# Mutating a minibinder against an EpsI domain protein

The target is the methanolan biosynthesis EpsI domain-containing protein from Chlorobiaceae.

Target sequence: MNDRHNNTMLWALLAMAVLFGTAAEWHTPGVSTDRLAALRKNGSLFASRPLPFSPEETAFYGTVRVLKRFYQCWNGAFILIAIDGSANRHAVHDPLYCIKGAGWEITESRRLVVDGGTATLLSLTRKGQQREAVFWFSDGSSRHSSVLRYWLQTTLRRLTFGASGKEPVLLILQSIEHDRPDWQSLLERCLFLFEV

Starting binder sequence: EGIIRILLNILDNLILLVIIILILLDSDDDDEPKQSKKRRRKRKKRKEILKKLLKFLIEIYPYLSPHSIEVVIFKKIYKKIFEE

The two are predicted to dock like this:
Amino acid sequence: MNDRHNNTMLWALLAMAVLFGTAAEWHTPGVSTDRLAALRKNGSLFASRPLPFSPEETAFYGTVRVLKRFYQCWNGAFILIAIDGSANRHAVHDPLYCIKGAGWEITESRRLVVDGGTATLLSLTRKGQQREAVFWFSDGSSRHSSVLRYWLQTTLRRLTFGASGKEPVLLILQSIEHDRPDWQSLLERCLFLFEV
Amino acid sequence: EGIIRILLNILDNLILLVIIILILLDSDDDDEPKQSKKRRRKRKKRKEILKKLLKFLIEIYPYLSPHSIEVVIFKKIYKKIFEE
Repeated sequence: MNDRHNNTMLWALLAMAVLFGTAAEWHTPGVSTDRLAALRKNGSLFASRPLPFSPEETAFYGTVRVLKRFYQCWNGAFILIAIDGSANRHAVHDPLYCIKGAGWEITESRRLVVDGGTATLLSLTRKGQQREAVFWFSDGSSRHSSVLRYWLQTTLRRLTFGASGKEPVLLILQSIEHDRPDWQSLLERCLFLFEV
Repeated sequence: EGIIRILLNILDNLILLVIIILILLDSDDDDEPKQSKKRRRKRKKRKEILKKLLKFLIEIYPYLSPHSIEVVIFKKIYKKIFEE
């Protein structure tokens, strides 16, 4: 009797999971809009060029929409990686995990105010090398750097078949070599980053 | 590729449903102090079965999706439920 009751509960859980998992796969609303195409590649005050993906990065991102470009702005330079997980949210990875996996130690973590919210600025070191990174998630109108909020947004979007809002895009800016940009000034001037 | 993505979506939904049911079972315990000893014992068994299932699902998740944000979230949930 107890096993029959538990088996019914487990089958009901499996049936619900299969139903919602399959329905979410058939009705993934974000694939029709290319959010990364809104990111301008050149302008009067900035230029950019594509950067190649390593074989590890290609395997890492798989088939999701991802952009990797070097940007030169009048007040600084950076590498931009932008990742749209609307077709496969599991390909969007926590920046902290990837940074630590690449051997970087985070020596400082700060919040930056950006248009429509906040970003996280990381100070990184690896065997005497110094690098800074800034990341945030953008749904087009608000920005944040909370992995939990991102997960809630993408989950709710799938459960509501897109009615809850746009898929957040992950933007990661990396400094060049030993450069220490004035990120606040750079982000205030590079407003094209907030068109995503 | 497509099969793995479907399996991950199913696994996400299983984990979410189990978490929701565990929360609901905790809420019932708070609201029903007059429950019979037999009914309370049966509910505790269900919670233990669901906790074991949740532990297993979270533990296998990184083998299917090793670097995803879901891994980070599920590890935090695991710590909150099974560790202090």

All the structures and binding outcomes described here come from computational prediction, and none has been measured.

## Round 1: S65A

The starting design is the first template. Its Ser65, in the loop before the third helix, only grazes the target's His90. Does the serine's hydroxyl matter?

Result: The ranking hardly moves, and the template stays. Ala65 has no lasting contact with the target, so the brush with His90 probably contributes little.

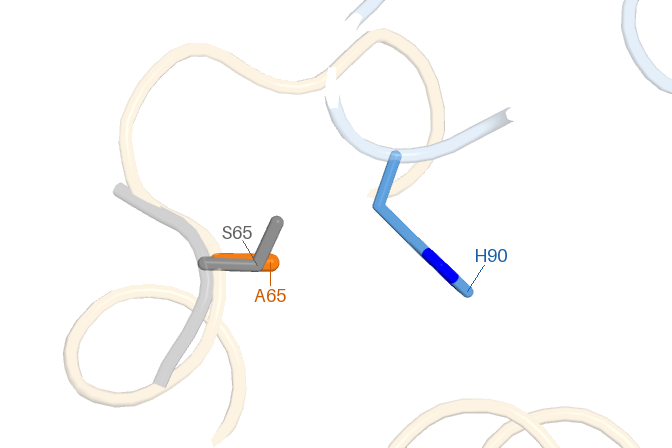
S65A beside the target's His90, with the old side chain in gray, the new one in orange and target residues in blue. Dashes in these pictures mark polar contacts in a single prediction; the discussion ignores those that don't recur across predictions.

## Round 2: K45N

Lys45, in the binder's second helix, lightly touches the target's Asn2. What happens when a shorter, uncharged asparagine takes its place?

Result: The calculation has no real preference, so lysine remains. Asn45 makes no steady contact with the target, and neither reach nor charge seems important here.

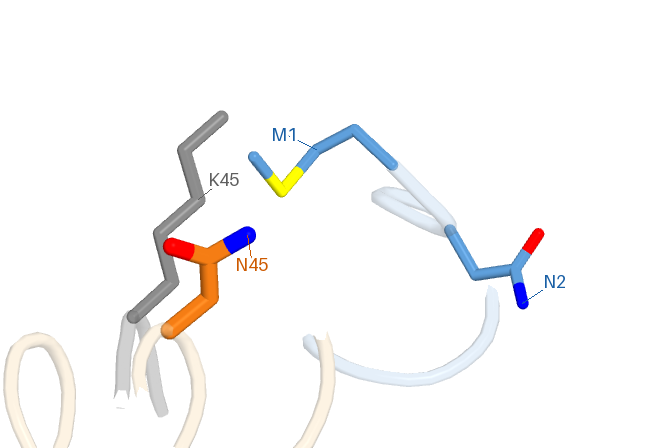
K45N with the target's Met1 and Asn2.

## Round 3: L16Y

Leu16, in the binder's first helix, just reaches the target's Trp151, Thr155 and Leu159. How does a larger, aromatic side chain fare?

Result: L16Y ranks lower and is dropped. Yet Tyr16 packs against Trp151 and Thr155 and forms hydrogen bonds with them and with the target's Arg89. These contacts do not explain the outcome, and they show that touching more of the target need not improve a design.

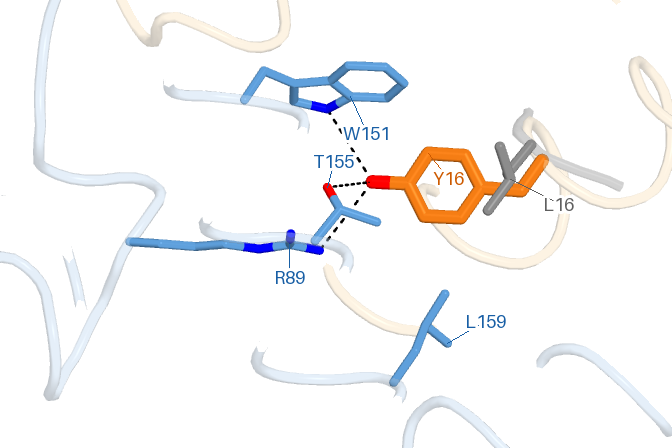
L16Y with the target's Arg89, Trp151, Thr155 and Leu159.

## Round 4: L50Y

In the second helix, the binder's Leu50 rests against the target's Met9. What does a tyrosine do in this setting?

Result: The design ranks about level with the template, which is retained. Tyr50 only skims the target's Met9, Leu10 and Leu13, suggesting that close packing at this spot is dispensable.

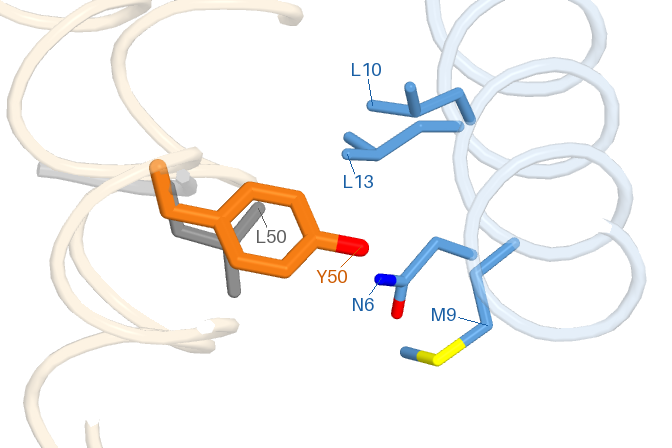
L50Y with the target's Asn6, Met9, Leu10 and Leu13.

## Round 5: I69T

The binder's Ile69, in the third helix, nestles among the target's Val92, His93, Asp94, Phe137, Val147 and Tyr150, and its backbone forms a hydrogen bond with that of Val92. Threonine is branched like isoleucine, but smaller and polar. How do they compare?

Result: I69T is strongly disfavored by the calculation and is discarded. Thr69 packs only against Val147 and Tyr150, and the bond to Val92 is gone. Elsewhere, the binder's Tyr61 loses its hydrogen bond to the target's His90, while the binder's His67 gains a backbone bond to Asp94. Threonine is probably too small and polar for this largely hydrophobic pocket.

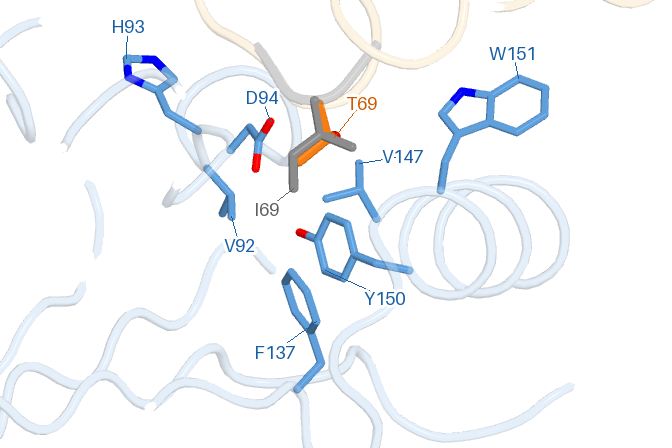
I69T among the target's Val92, His93, Asp94, Phe137, Val147, Tyr150 and Trp151.

## Round 6: I69M

Methionine is hydrophobic and close to isoleucine in size, but unbranched and flexible. How does it suit the pocket around the binder's Ile69, beside the target's Val92 and Phe137?

Result: This design ranks lower, though it falls less far than the threonine version, and Ile69 stays. Met69 touches the same target residues as isoleucine but lacks the backbone hydrogen bond to Val92. The two mutations together suggest that hydrophobic bulk fills the pocket, while isoleucine's particular shape helps position the backbone.

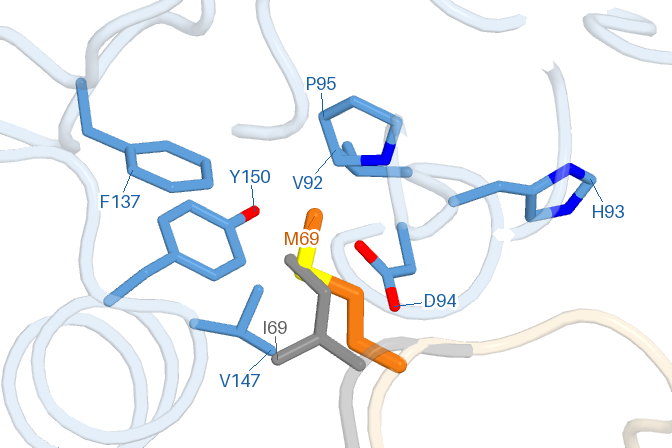
I69M among the target's Val92, His93, Asp94, Pro95, Phe137, Val147 and Tyr150.

## Round 7: L14D

The binder's Leu14, in the first helix, lies against Leu13, Leu14 and Ala17 of a target helix. What follows from placing an aspartate there?

Result: The design ranks far lower, and the template is unchanged. The prediction cannot place this binder with confidence, so there are no new contacts to interpret. A likely cause is the cost of burying a negative charge against a nonpolar surface with nothing to pair with it.

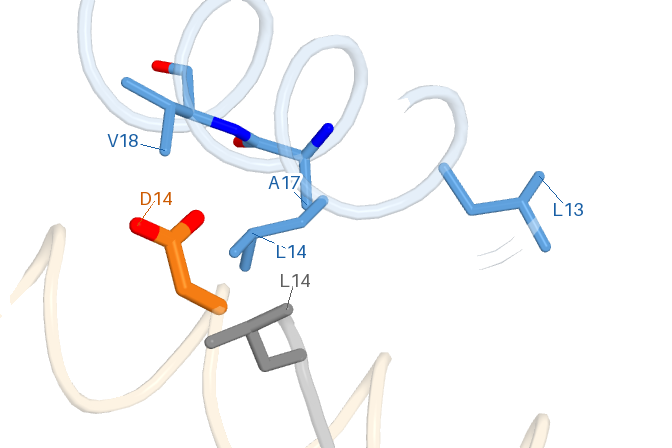
L14D facing the target's Leu13, Leu14, Ala17 and Val18.

## Round 8: V72A

Val72, a turn along the binder's third helix from Ile69, leans on the target's Asp94. What is the effect of trimming it to alanine?

Result: The calculation disfavors V72A, and valine is kept. Ala72 scarcely reaches Asp94, so this position seems to need more than a methyl group to span the gap.

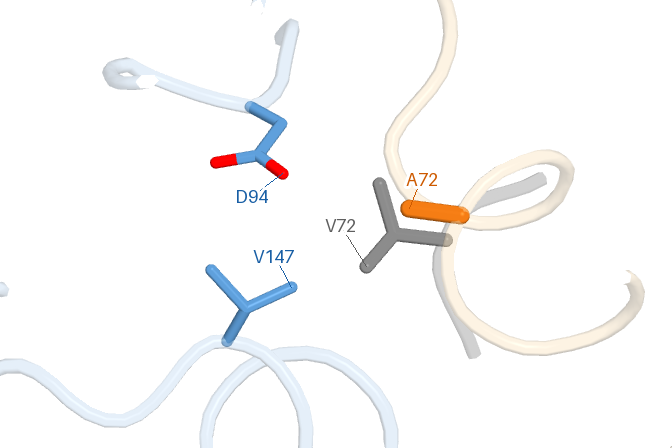
V72A with the target's Asp94 and Val147.

## Round 9: L17P

The binder's Leu17 sits within the first helix and contacts the target's Ala17. How does the design respond to proline?

Result: L17P ranks far below the template and is set aside, with no reliable arrangement predicted for the complex. Proline lacks the amide hydrogen that a helix needs for backbone bonding, so it probably distorts this stretch. The outcome may say more about the helix than about leucine's own contact.

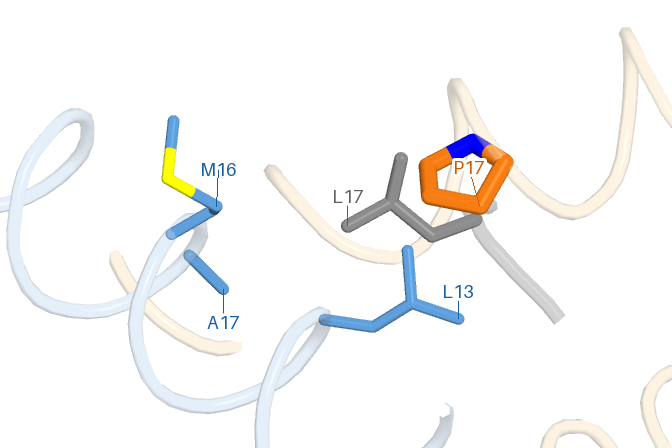
L17P with the target's Leu13, Met16 and Ala17.

## Round 10: I49V

Ile49, in the binder's second helix, packs against the target's Asn6. Does shortening it by one carbon make a difference?

Result: The two designs rank about equally, and the template stands. Val49 still meets Asn6 and also touches the target's Leu10. As with positions 45 and 50, this part of the binder appears tolerant.

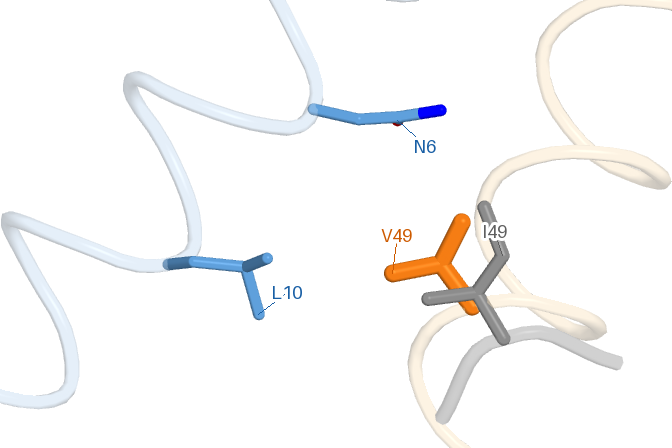
I49V with the target's Asn6 and Leu10.

## Round 11: I73S

In the third helix, the binder's Ile73 presses against the target's Val147, Leu148 and Trp151. What does a small, polar serine do against these hydrophobic residues?

Result: I73S is favored by the calculation and becomes the template. Ser73 packs against Leu148 and forms hydrogen bonds with the backbone of Val147 and Leu148.

Contacts shift elsewhere too. The binder's Asn9 gains a hydrogen bond to the target's Arg89, and its Asp12 now packs against Arg89 and bonds to Trp151. Meanwhile, the binder's His67 loses its packing against the target's Phe60 and His93, and Ser68 leaves His90. Isoleucine may have been too bulky, with the smaller residue letting the binder settle differently.

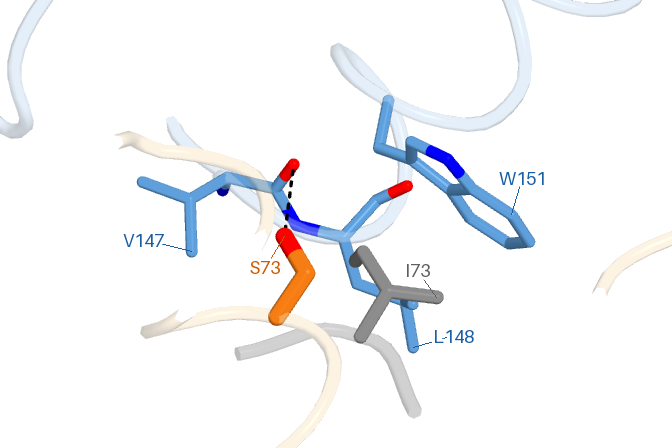
I73S with the target's Val147, Leu148 and Trp151.

## Round 12: K76E

In the new template, Lys76 of the third helix lies against the target's Val147. What does reversing its charge do?

Result: The ranking is essentially unchanged, so Lys76 stays. Glu76 makes only glancing contact with the target's Val147 and Leu148. Neither neighbor is charged, which may be why the sign matters so little.

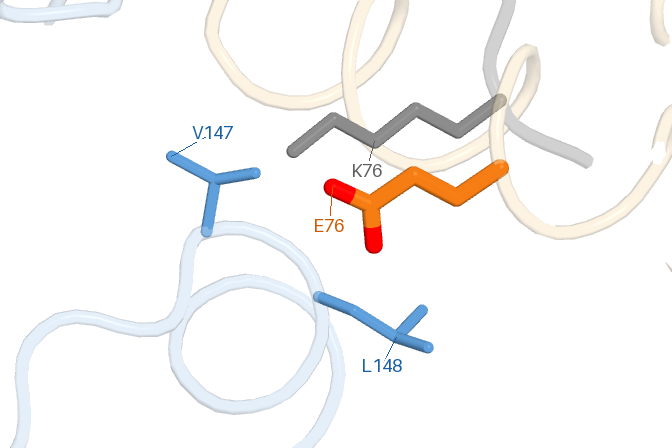
K76E with the target's Val147 and Leu148.

## Round 13: V72I

The binder's Val72 now touches both Asp94 and Val147 of the target. How does the slightly larger isoleucine compare?

Result: V72I is neither favored nor disfavored, and the template keeps valine. Ile72 has the same partners. Read alongside the alanine mutation, this suggests that valine is already large enough and that another carbon adds little.

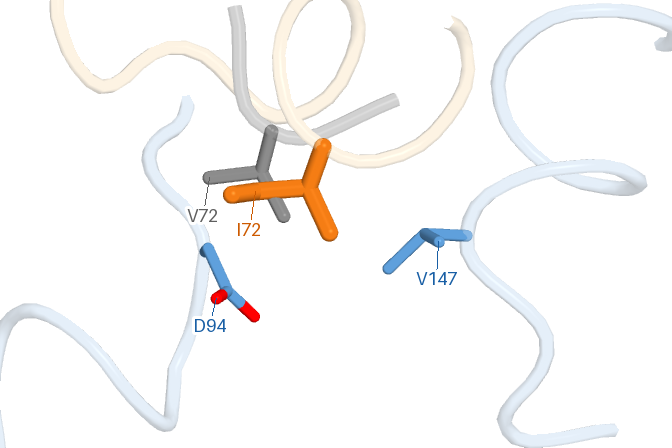
V72I with the target's Asp94 and Val147.

## Round 14: L8V

Leu8, in the binder's first helix, sits against His90 in a target helix. What changes with valine, which is shorter and branches closer to the backbone?

Result: The mutation ranks lower and is not carried forward. Val8 still packs against His90, but the binder's Glu70 no longer does. The binder's Leu16 also parts from the target's Thr155, while Ser73 gains packing against Val147. Valine's shorter reach or weaker preference for helices may shift the fit, though the contacts do not settle the cause.

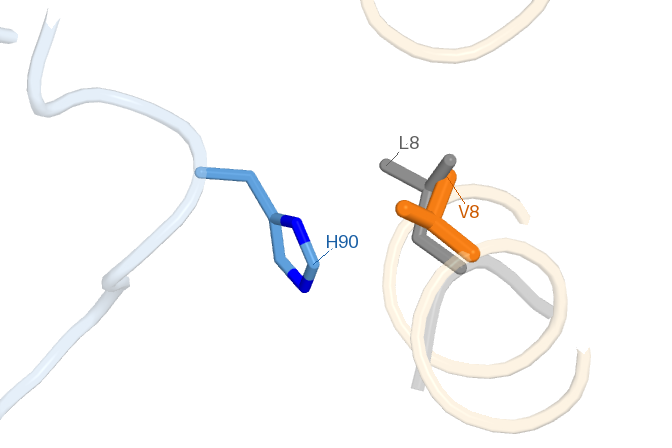
L8V with the target's His90.

## Round 15: S73A

The binder's Ser73 contacts the target's Leu148 and forms hydrogen bonds with the backbone there and at Val147. What happens when its hydroxyl is removed?

Result: S73A ranks higher and takes over as the template. Ala73 packs against Val147 and Leu148 without those hydrogen bonds. The binder's His67 gains a backbone bond to the target's Asp94, while its Leu16 loses contact with Thr155 and Leu156, and its Glu70 with His90.

Serine's advantage over isoleucine therefore probably came from its small size. Alanine keeps that advantage, matches the nonpolar neighbors and suits a helix well.

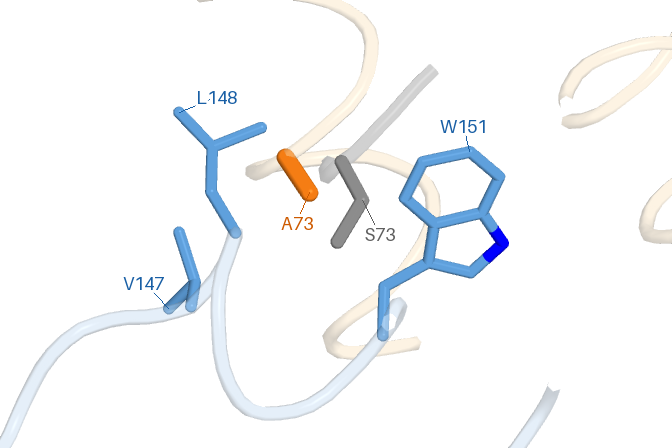
S73A with the target's Val147, Leu148 and Trp151.

## Round 16: R5N

Arg5, early in the binder's first helix, forms a salt bridge with the target's Glu25 and packs against Asn88. How does a neutral asparagine fare?

Result: The calculation rates the two about the same, leaving the template as it is. Asn5 only brushes the target's Glu25, Asn88 and His90. The salt bridge disappears, along with hydrogen bonds from the binder's Asn9, Tyr61 and His67 to the target's Glu25, His90 and Asp94, respectively. The binder's Ile69 gains contact with Asp94, but it is unclear why the losses cost so little.

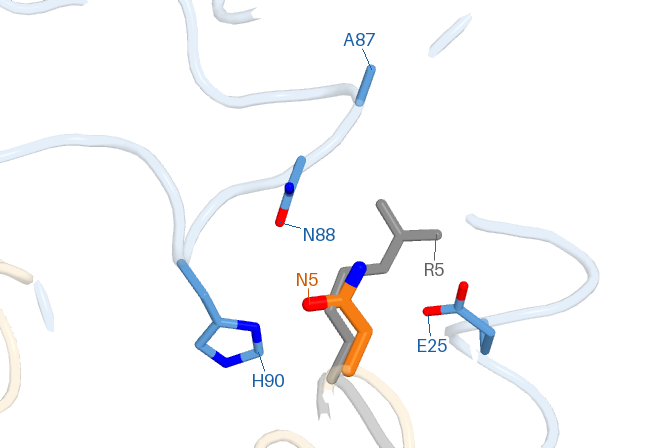
R5N with the target's Glu25, Ala87, Asn88 and His90.

## Round 17: H67G

His67, in the loop before the binder's third helix, packs against the target's Tyr97 and forms a hydrogen bond with it. Its backbone also bonds to that of the target's Asp94. What does glycine, with no side chain, do here?

Result: The calculation disfavors H67G by a wide margin, and histidine stays. Gly67 keeps the bond to Asp94 but loses Tyr97. The binder's Asn9 and Asp12 also lose hydrogen bonds to the target's Arg89 and Trp151, respectively, and new contacts, including a salt bridge from the binder's Glu70 to Arg89, do not compensate. Histidine probably anchors the loop, and glycine's flexibility may loosen it further.

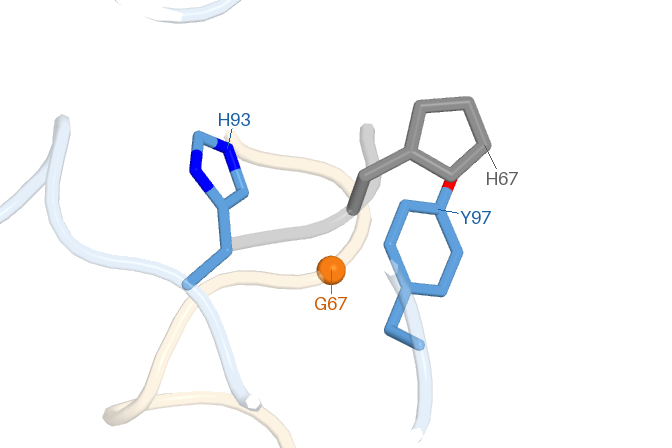
H67G with the target's His93 and Tyr97.

## The best design

The best design is the template from round 15. It differs from the start only by I73A, reached by way of serine, yet it ranks far higher and its interface is predicted with confidence.

Final binder sequence: EGIIRILLNILDNLILLVIIILILLDSDDDDEPKQSKKRRRKRKKRKEILKKLLKFLIEIYPYLSPHSIEVVAFKKIYKKIFEE

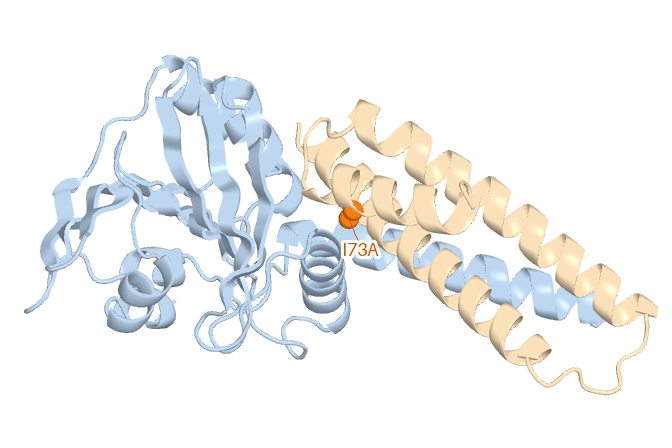
The whole final complex, with the target in pale blue, the binder in pale orange and the side chain changed by I73A as orange spheres.

## What this target wants

The predictions favor a close fit around the start of the binder's third helix. Ile69 fills the pocket lined by the target's Val92, Phe137, Val147 and Tyr150, and His67 engages Tyr97. Binder position 72 does best with valine or isoleucine, while position 73 prefers a small residue, especially alanine, against the target's Val147 and Leu148.

They also favor an intact first helix, with leucines at binder positions 8, 14, 16 and 17 facing the target's His90, Ala17, Trp151 and Leu13, respectively. The binder's Asn9 and Asp12 make polar contacts around the target's Arg89, though neither was mutated. Binder positions 5, 45, 49, 50, 65 and 76 tolerate the substitutions tried.

On these predictions, the binder should avoid a negative charge at position 14, proline at 17, glycine at 67 and a small polar residue at 69. Valine at 8, tyrosine at 16, methionine at 69, alanine at 72 and a return to bulky isoleucine at 73 are also disfavored.